# Fitting a nanobody to a lipocalin-like strand surface

The site on this bacterial lipocalin-like domain-containing protein poses a problem of mixed chemistry. Its strands present a few hydrophobic side chains among serines, threonines and charged residues, so a binder must cover nonpolar surface without stranding polar groups. All structures and binding effects here are computed estimates, not measurements.

Target: MTNPLDGKYRITSTTSYQGPIEKRSDGETEIRDGKTSRIDDAKCKWTSTFEILNDNEVKMTSVADPTNSAIDFLLTAPDGTPTREVTTYVANLKLSRKGDDKIQMSGQIHYGSDVVFLTMRKIGP

Starting nanobody: QVQLVESGGRLVQTGGSLRLSCAASGDVSGILYMGWFRQAPGKEREFVAAIDWSDGTTYYADSVAGRFTISRDNAKNTVALQMNSLKPEDTAIYYCAAPALDEDDELEFYWGQGTQVTVSS

The predicted pose of the binder on its target:
């Protein structure tokens, strides 16, 4: 099933987090069928889905699966507690869209007391 | 480049109120959010509040919700934090922060130098 947000994206992010675990990475990714997937440097698998809520908003649901990460790796759950469980994060992203070629999404994800701000800008089909 | 300058931090009594201000200058056209973080001695910096620069939506940490109010003046590129019902655990250096897109559309996190708030018993 095709999603209007499908395409190649440049992700930029920044964070207030200063701890020893993996920094958020910037780069390029693809949204296909409304989904993207990556494995971070800690071997945690991230799967995100994207749902357009209205002309100005996208719901991003991200699932972090630490199954293959080191035994002592902990995610920070949305409420700030450390966890080894598969964890779901939900963010509402602001959508700026001029046709199918000029799409930008921006928003914030909270991890307890820390925040990640991110943008995603479409750079290709 | 965005420059952020905080003001208003001082010593106050428990239960008191204080208003912090932060002015942004430089390449302010890319600001997405402005807000506040704080850092107490020996602790990690933590989110306090933010305001979406385009539509005014506000966000608060649970520990300050209902006590602190963030507001903006887009014409002057300023953000303020009204802090009521202050507690000793609110003692920290408060940093103004602005996630903003630079000229290359890369997201940067700009920080002020901080302003000390001390809440005495």
């Amino acid at each position: 099933m095709t999603n209007p947000l499908d395409g190649k994206y440049r992700i930029t992010s920044t964070t207030s987090y200063q701890g020893p675990i993996e920094k958020r990475s910037d780069g390029e990714t693809e949204i296909r069928d409304g989904k993207t997937s990556r494995i971070d440097d800690a071997k945690c698998k991230w799967t995100s889905t994207f749902e357009i809520l209205n002309d100005n908003e996208v719901k991003m649901t991200s699932v972090a699966d630490p199954t293959n990460s080191a035994i002592d790796f902990l995610l920070t759950a949305p409420d700030g507690t450390p966890t080894r469980e598969v964890t779901t994060y939900v963010a509402n992203l602001k959508l700026s869209r001029k046709g199918d070629d000029k799409i930008q999404m921006s928003g914030q994800i909270h991890y307890g007391s820390d925040v990640v701000f991110l943008t995603m800008r479409k750079i290709g089909p | 480049q965005v420059q952020l300058v905080e003001s208003g931090g001082r010593l106050v009594q428990t239960g008191g109120s204080l208003r912090l201000s932060c002015a942004a200058s430089g390449d302010v056209s890319g600001i997405l959010y402005m807000g506040w973080f704080r850092q107490a001695p020996g602790k990690e910096r933590e989110f306090v509040a933010a305001i979406d620069w385009s539509d005014g939506t506000t966000y608060y940490a649970d520990s300050v919700a209902g006590r602190f109010t963030i507001s903006r003046d887009n014409a002057k590129n300023t953000v303020a934090l009204q802090m009521n019902s202050l507690k000793p655990e609110d003692t920290a250096i408060y940093y103004c922060a602005a996630p903003a897109l630079d000229e290359d559309d890369e997201l940067e996190f700009y920080w002020g130098q901080g302003t000390q708030v001390t809440v005495s018993s």

Numbering runs sequentially along each chain, without an antibody scheme. Initially, the binder's CDR3 lies across the target's Thr14 and Phe117, its CDR2 meets target Lys94, and its framework covers target Val115. Each variant builds on, and is compared with, the best design so far.

## D55G/L107D

The binder is altered by D55G/L107D, and its predicted grip loosens. In CDR2, Asp55 forms a salt bridge with target Lys94. In CDR3, Leu107 rests against target Thr12, Ser13, Thr14, Phe117, Leu118 and Thr119. The variant has no reliable placement; losing the bridge or burying a carboxylate could each be responsible.

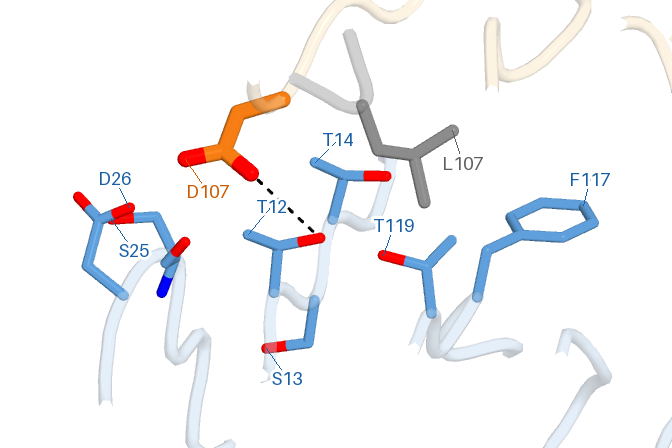
L107D near target Thr12, Thr14 and Phe117, with the old side chain gray, the new one orange and target residues blue. In every panel, a dashed line is a polar contact in that particular model; only those that persist from model to model count as bonds in the text.

## Y59F/L107Y

If we introduce Y59F/L107Y, we see looser predicted binding. CDR2's Tyr59, which lies against target Gln108, loses its hydroxyl, while binder position 107 gains a bulky ring. Crowding is plausible, but the docking is too uncertain to show it.

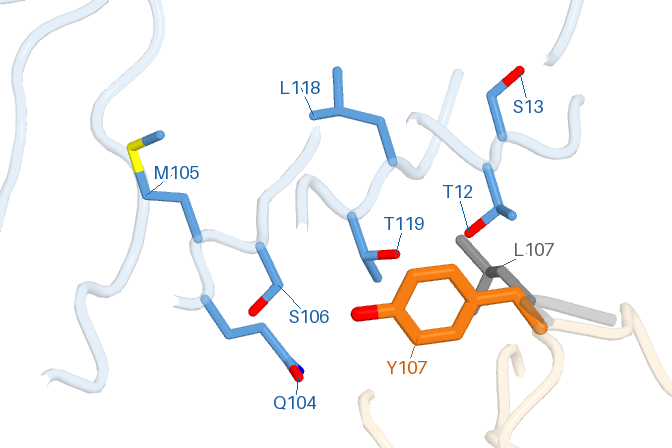
L107Y overlaid on the earlier pose, near target Thr12, Leu118 and Thr119.

## S54P/F109R

S54P/F109R is predicted to be strongly unfavorable. CDR2's Ser54 hydrogen-bonds to target Lys94, and CDR3's Phe109 covers target Thr14, Thr15 and Phe117. No dependable pose emerges. Proline removes the hydroxyl and constrains the loop, while arginine brings charge to a packing position; either could hurt.

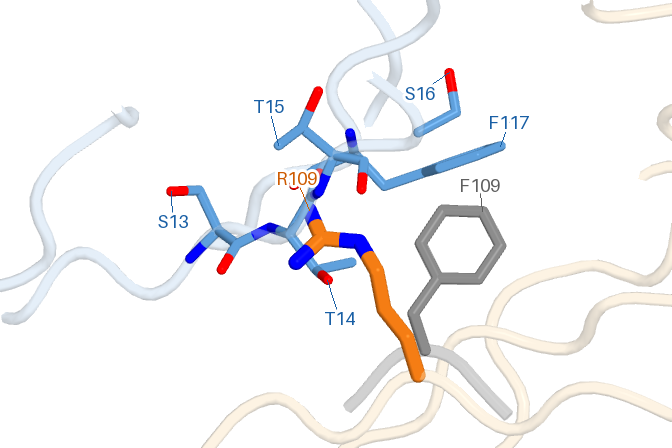
F109R overlaid on the earlier pose, near target Thr14, Thr15 and Phe117.

## Y59T/L107V

My guess from the modelling is that Y59T/L107V weakens binding. Both binder side chains shrink, so threonine may fall short of target Gln108 and valine may underfill leucine's space. Without a settled pose, this remains inference.

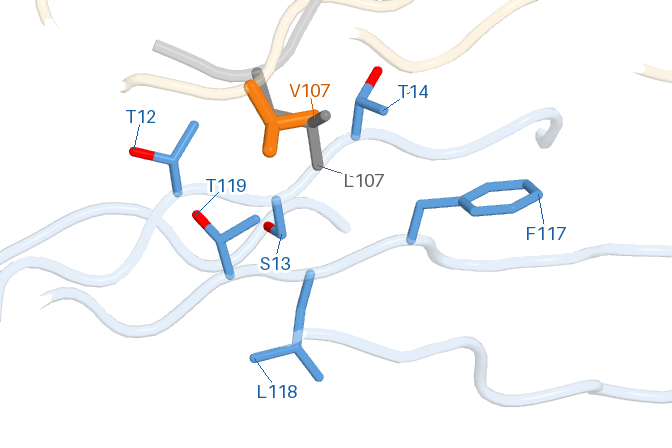
L107V near target Thr12, Thr14, Phe117 and Thr119.

## Y33F/L107N

With Y33F/L107N, the modelled grip slackens and the binder's placement becomes doubtful. CDR1's Tyr33 leans on target Phe117, and phenylalanine preserves its ring. Asparagine, a polar replacement for binder Leu107, seems the likelier culprit, though it is not tested alone.

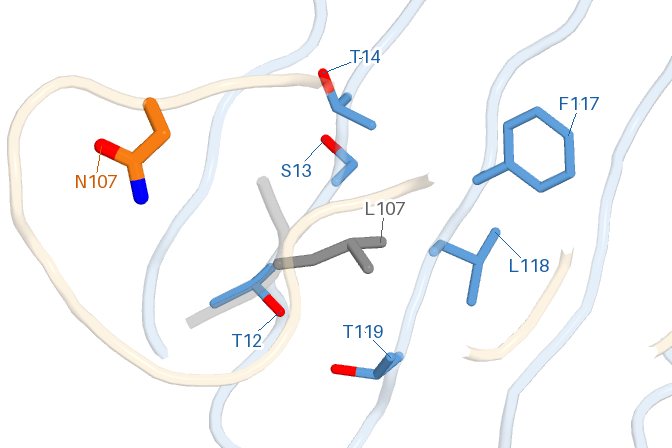
L107N overlaid on the earlier pose, near target Thr14, Phe117 and Thr119.

## S54G

Introducing S54G leaves predicted binding about steady. The binder's hydrogen bond to target Lys94 dwindles to a glancing contact, and its Leu107 loses touch with target Thr12. The serine hydroxyl therefore looks dispensable, but with no clear gain the starting design stays.

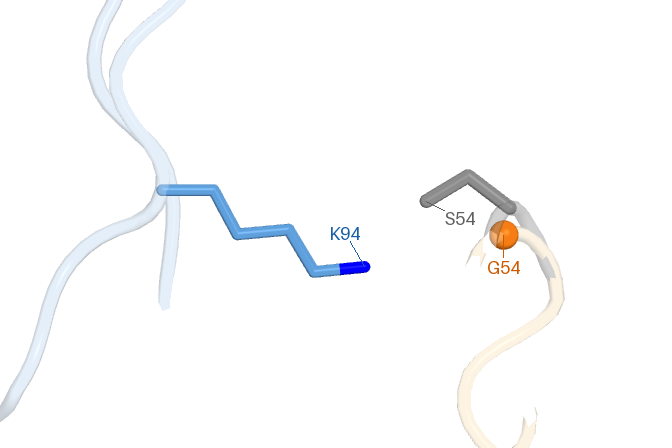
S54G beside target Lys94.

## V28I/Y33W

V28I/Y33W is computed to be unfavorable. In CDR1, Val28 has no lasting target contact, whereas Tyr33 meets target Phe117. Tryptophan may be too large there, or isoleucine may disturb the loop; the uncertain pose cannot distinguish these.

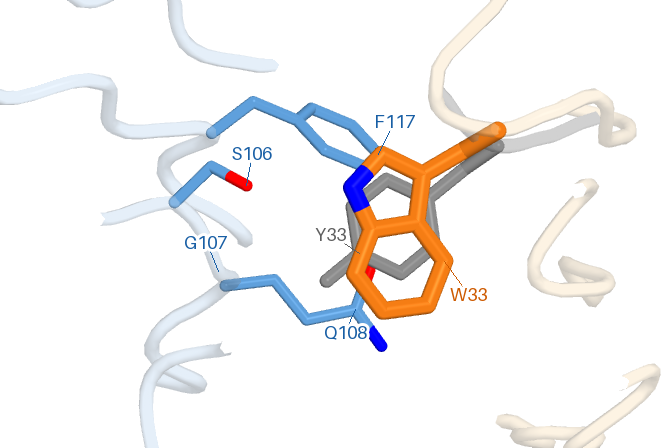
Y33W near target Ser106, Gln108 and Phe117.

## L107H

I expect from the prediction that L107H weakens binding. This mutation alone leaves the binder without a convincing pose. A flat, polar imidazole probably fits poorly where leucine nestles between the target's threonines and Phe117.

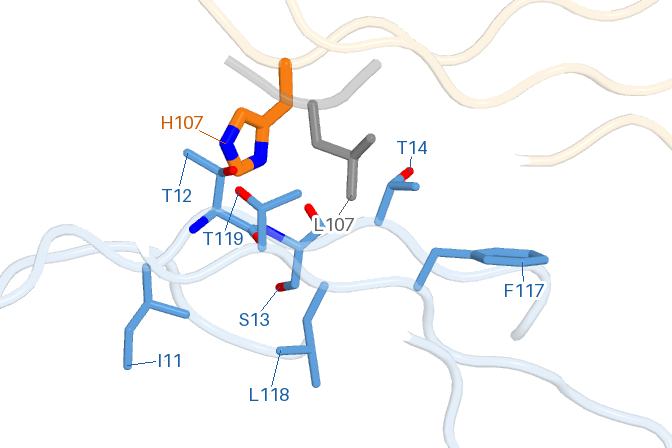
L107H overlaid on the earlier pose, near target Thr12, Thr14 and Phe117.

## P99F/L101E

Altering CDR3 by P99F/L101E loosens the predicted hold. Binder Pro99 sits against target Phe117, while Leu101 only grazes target Gln104 and Thr119. The resulting complex is poorly defined. Replacing proline may reshape the loop, and glutamate adds to an already acidic CDR3.

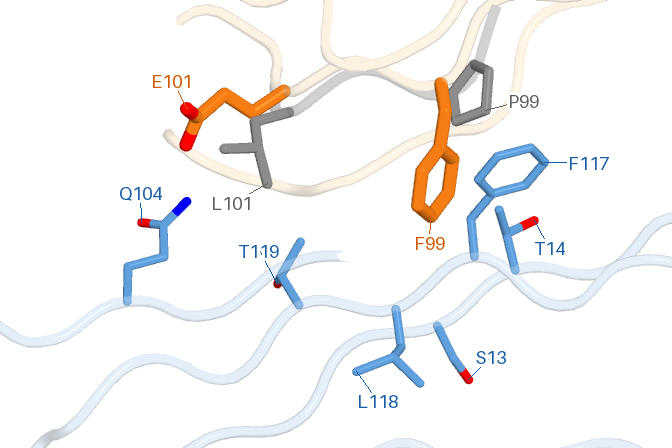
P99F/L101E overlaid on the earlier pose, near target Gln104, Phe117 and Thr119.

## Y33E

If we introduce Y33E, we see much tighter predicted binding, and the mutation is carried forward. Binder Glu33 still contacts target Phe117, now joined by binder Leu32. Framework Arg45 gains a hydrogen bond to the backbone of target Ser16 and contact with target Gln18. Meanwhile, target Lys94 loses its salt bridge with binder Asp52 and its hydrogen bond with Ser54.

These scattered changes suggest that replacing the ring with a slimmer, flexible side chain lets the binder settle differently.

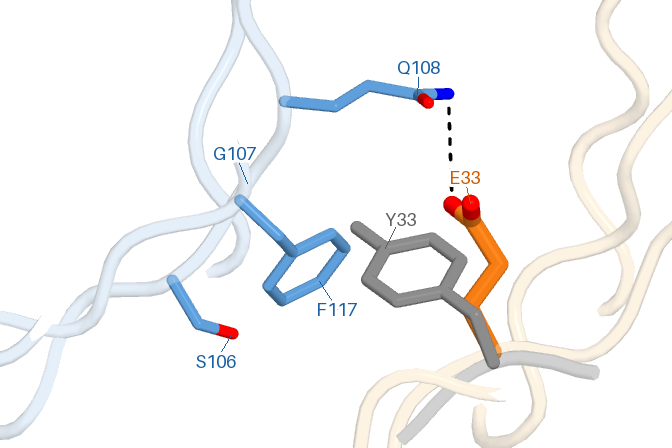
Y33E near target Ser106, Gln108 and Phe117.

## P99N/L101V

P99N/L101V is highly unfavorable in the model, and no trustworthy pose remains. In the Y33E design, binder Pro99 contacts target Phe117 and Leu101 rests on target Thr119. Asparagine gives up proline's rigidity and valine has less reach, so both contacts may suffer.

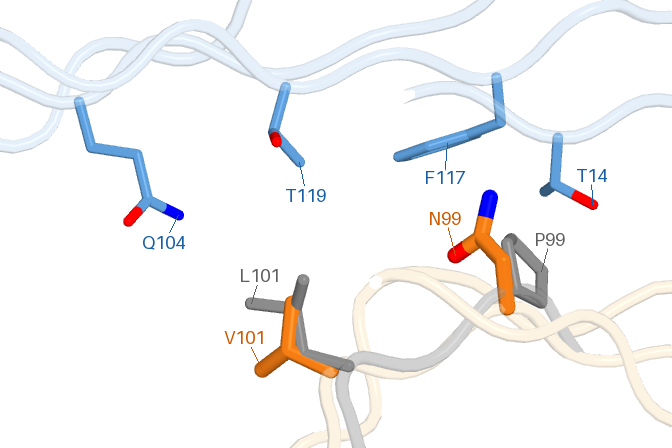
P99N/L101V overlaid on the earlier pose, near target Phe117 and Thr119.

## L101H/F109I

My reading is that L101H/F109I greatly weakens predicted binding, and the binder adopts a different pose. Its position 101 leaves target Thr119 and merely brushes Ser96 and Gln104. Its position 109 loses a backbone hydrogen bond to target Thr14 and shifts from Thr15, Ser16 and Val115 toward Thr12, Ser13 and Thr119, still touching Thr14 and Phe117. Isoleucine's branch near the backbone or histidine's polarity could drive the shift.

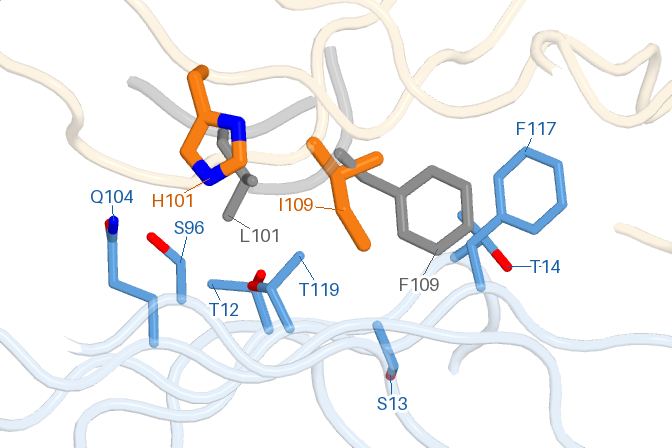
L101H/F109I near target Thr14, Gln104 and Phe117, with the old binder overlaid on the new pose.

## D52T/F109M

The binder is altered by D52T/F109M, tightening its predicted grip, and both mutations are kept. CDR2's Asp52 lies against target Lys94, which threonine scarcely reaches. Binder Met109 retains the backbone hydrogen bond to target Thr14 and packing with Thr14, Thr15, Ser16 and Phe117, but releases Val115. Binder Leu32 also leaves target Phe117.

These losses do not explain the gain. Flexible methionine may fit more comfortably, but neither mutation is isolated.

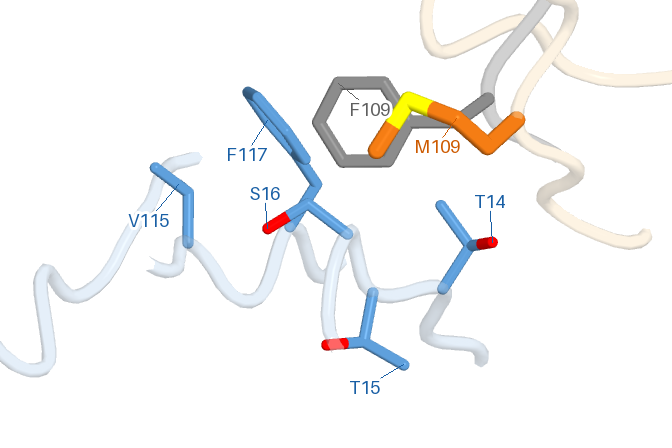
F109M near target Thr14, Ser16, Val115 and Phe117.

## E108N/M109L

Introducing E108N/M109L gives tighter modelled binding, and both are retained. CDR3's Glu108 gives up a salt bridge with target Arg24, and asparagine only skims target Thr14. Binder Leu109 keeps the backbone bond and packing on target Thr14, Ser16 and Phe117, while losing Thr15. Leucine's shape or a less acidic loop might help, though the contacts reveal no clear cause.

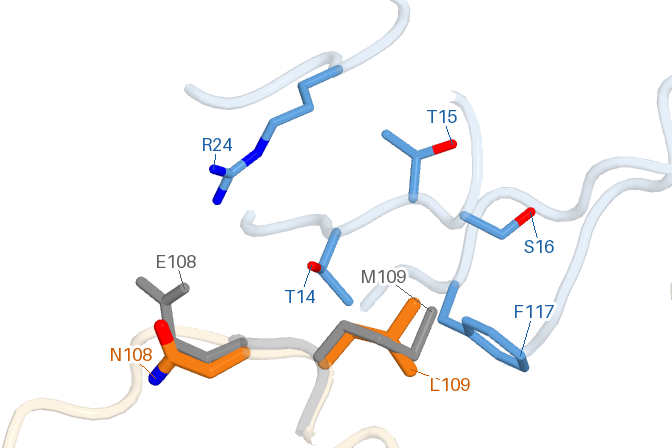
E108N/M109L near target Thr14, Ser16, Arg24 and Phe117.

## P99L/L107E

P99L/L107E is predicted to be very unfavorable, leaving the docking unresolved. Binder Pro99 contacts target Phe117, and Leu107 now adds a backbone hydrogen bond with target Thr12 to its original packing. Burying glutamate is probably costly, and losing proline may compound that.

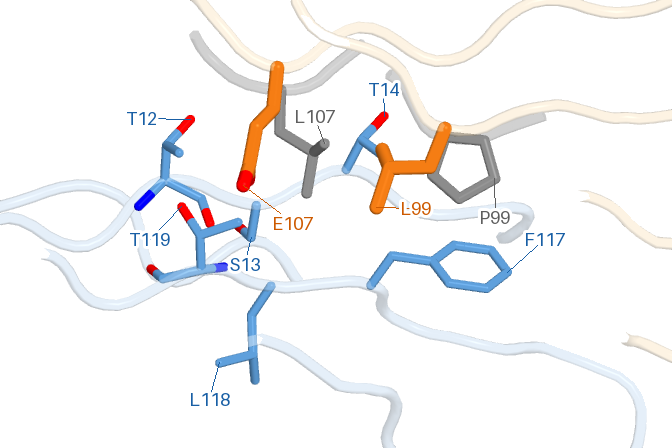
P99L/L107E overlaid on the earlier pose, near target Thr12, Thr14 and Phe117.

## Y33E/D52T/E108N/F109L together

The best design overall carries Y33E/D52T/E108N/F109L. It has a confidently modelled interface and far stronger predicted binding than the start.

Final sequence: QVQLVESGGRLVQTGGSLRLSCAASGDVSGILEMGWFRQAPGKEREFVAAITWSDGTTYYADSVAGRFTISRDNAKNTVALQMNSLKPEDTAIYYCAAPALDEDDELNLYWGQGTQVTVSS

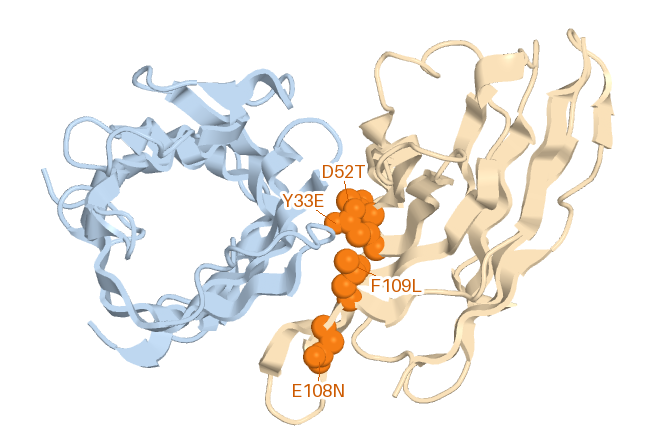
The final complex, with the target pale blue, the binder pale orange and mutated side chains as orange spheres.

## What this target wants

The predictions favor compact nonpolar packing around target Thr14 and Phe117. Keep binder Leu107: every variant replacing it fares worse, although only histidine is tested alone. At binder position 109, leucine and methionine appear in improved designs, arginine and isoleucine in much poorer ones. Both positions also hydrogen-bond through the backbone, to target Thr12 and Thr14 respectively. Binder Pro99 and Leu101 look worth preserving, on evidence from paired mutations.

At binder position 33, the predictions favor glutamate over an aromatic ring; in the final design it also hydrogen-bonds to target Gln108. The framework contributes aromatic cover, with Phe37 and Phe47 on target Val115, while Arg45 reaches the target's Ser16 backbone.

Peripheral polar contacts seem more negotiable. Binder Asp55 and Asp105 keep salt bridges to target Lys94 and Arg121, but those from positions 52 and 108 disappear in improving variants. Above all, the predictions argue against charge, polar groups or a change of size at binder Leu107.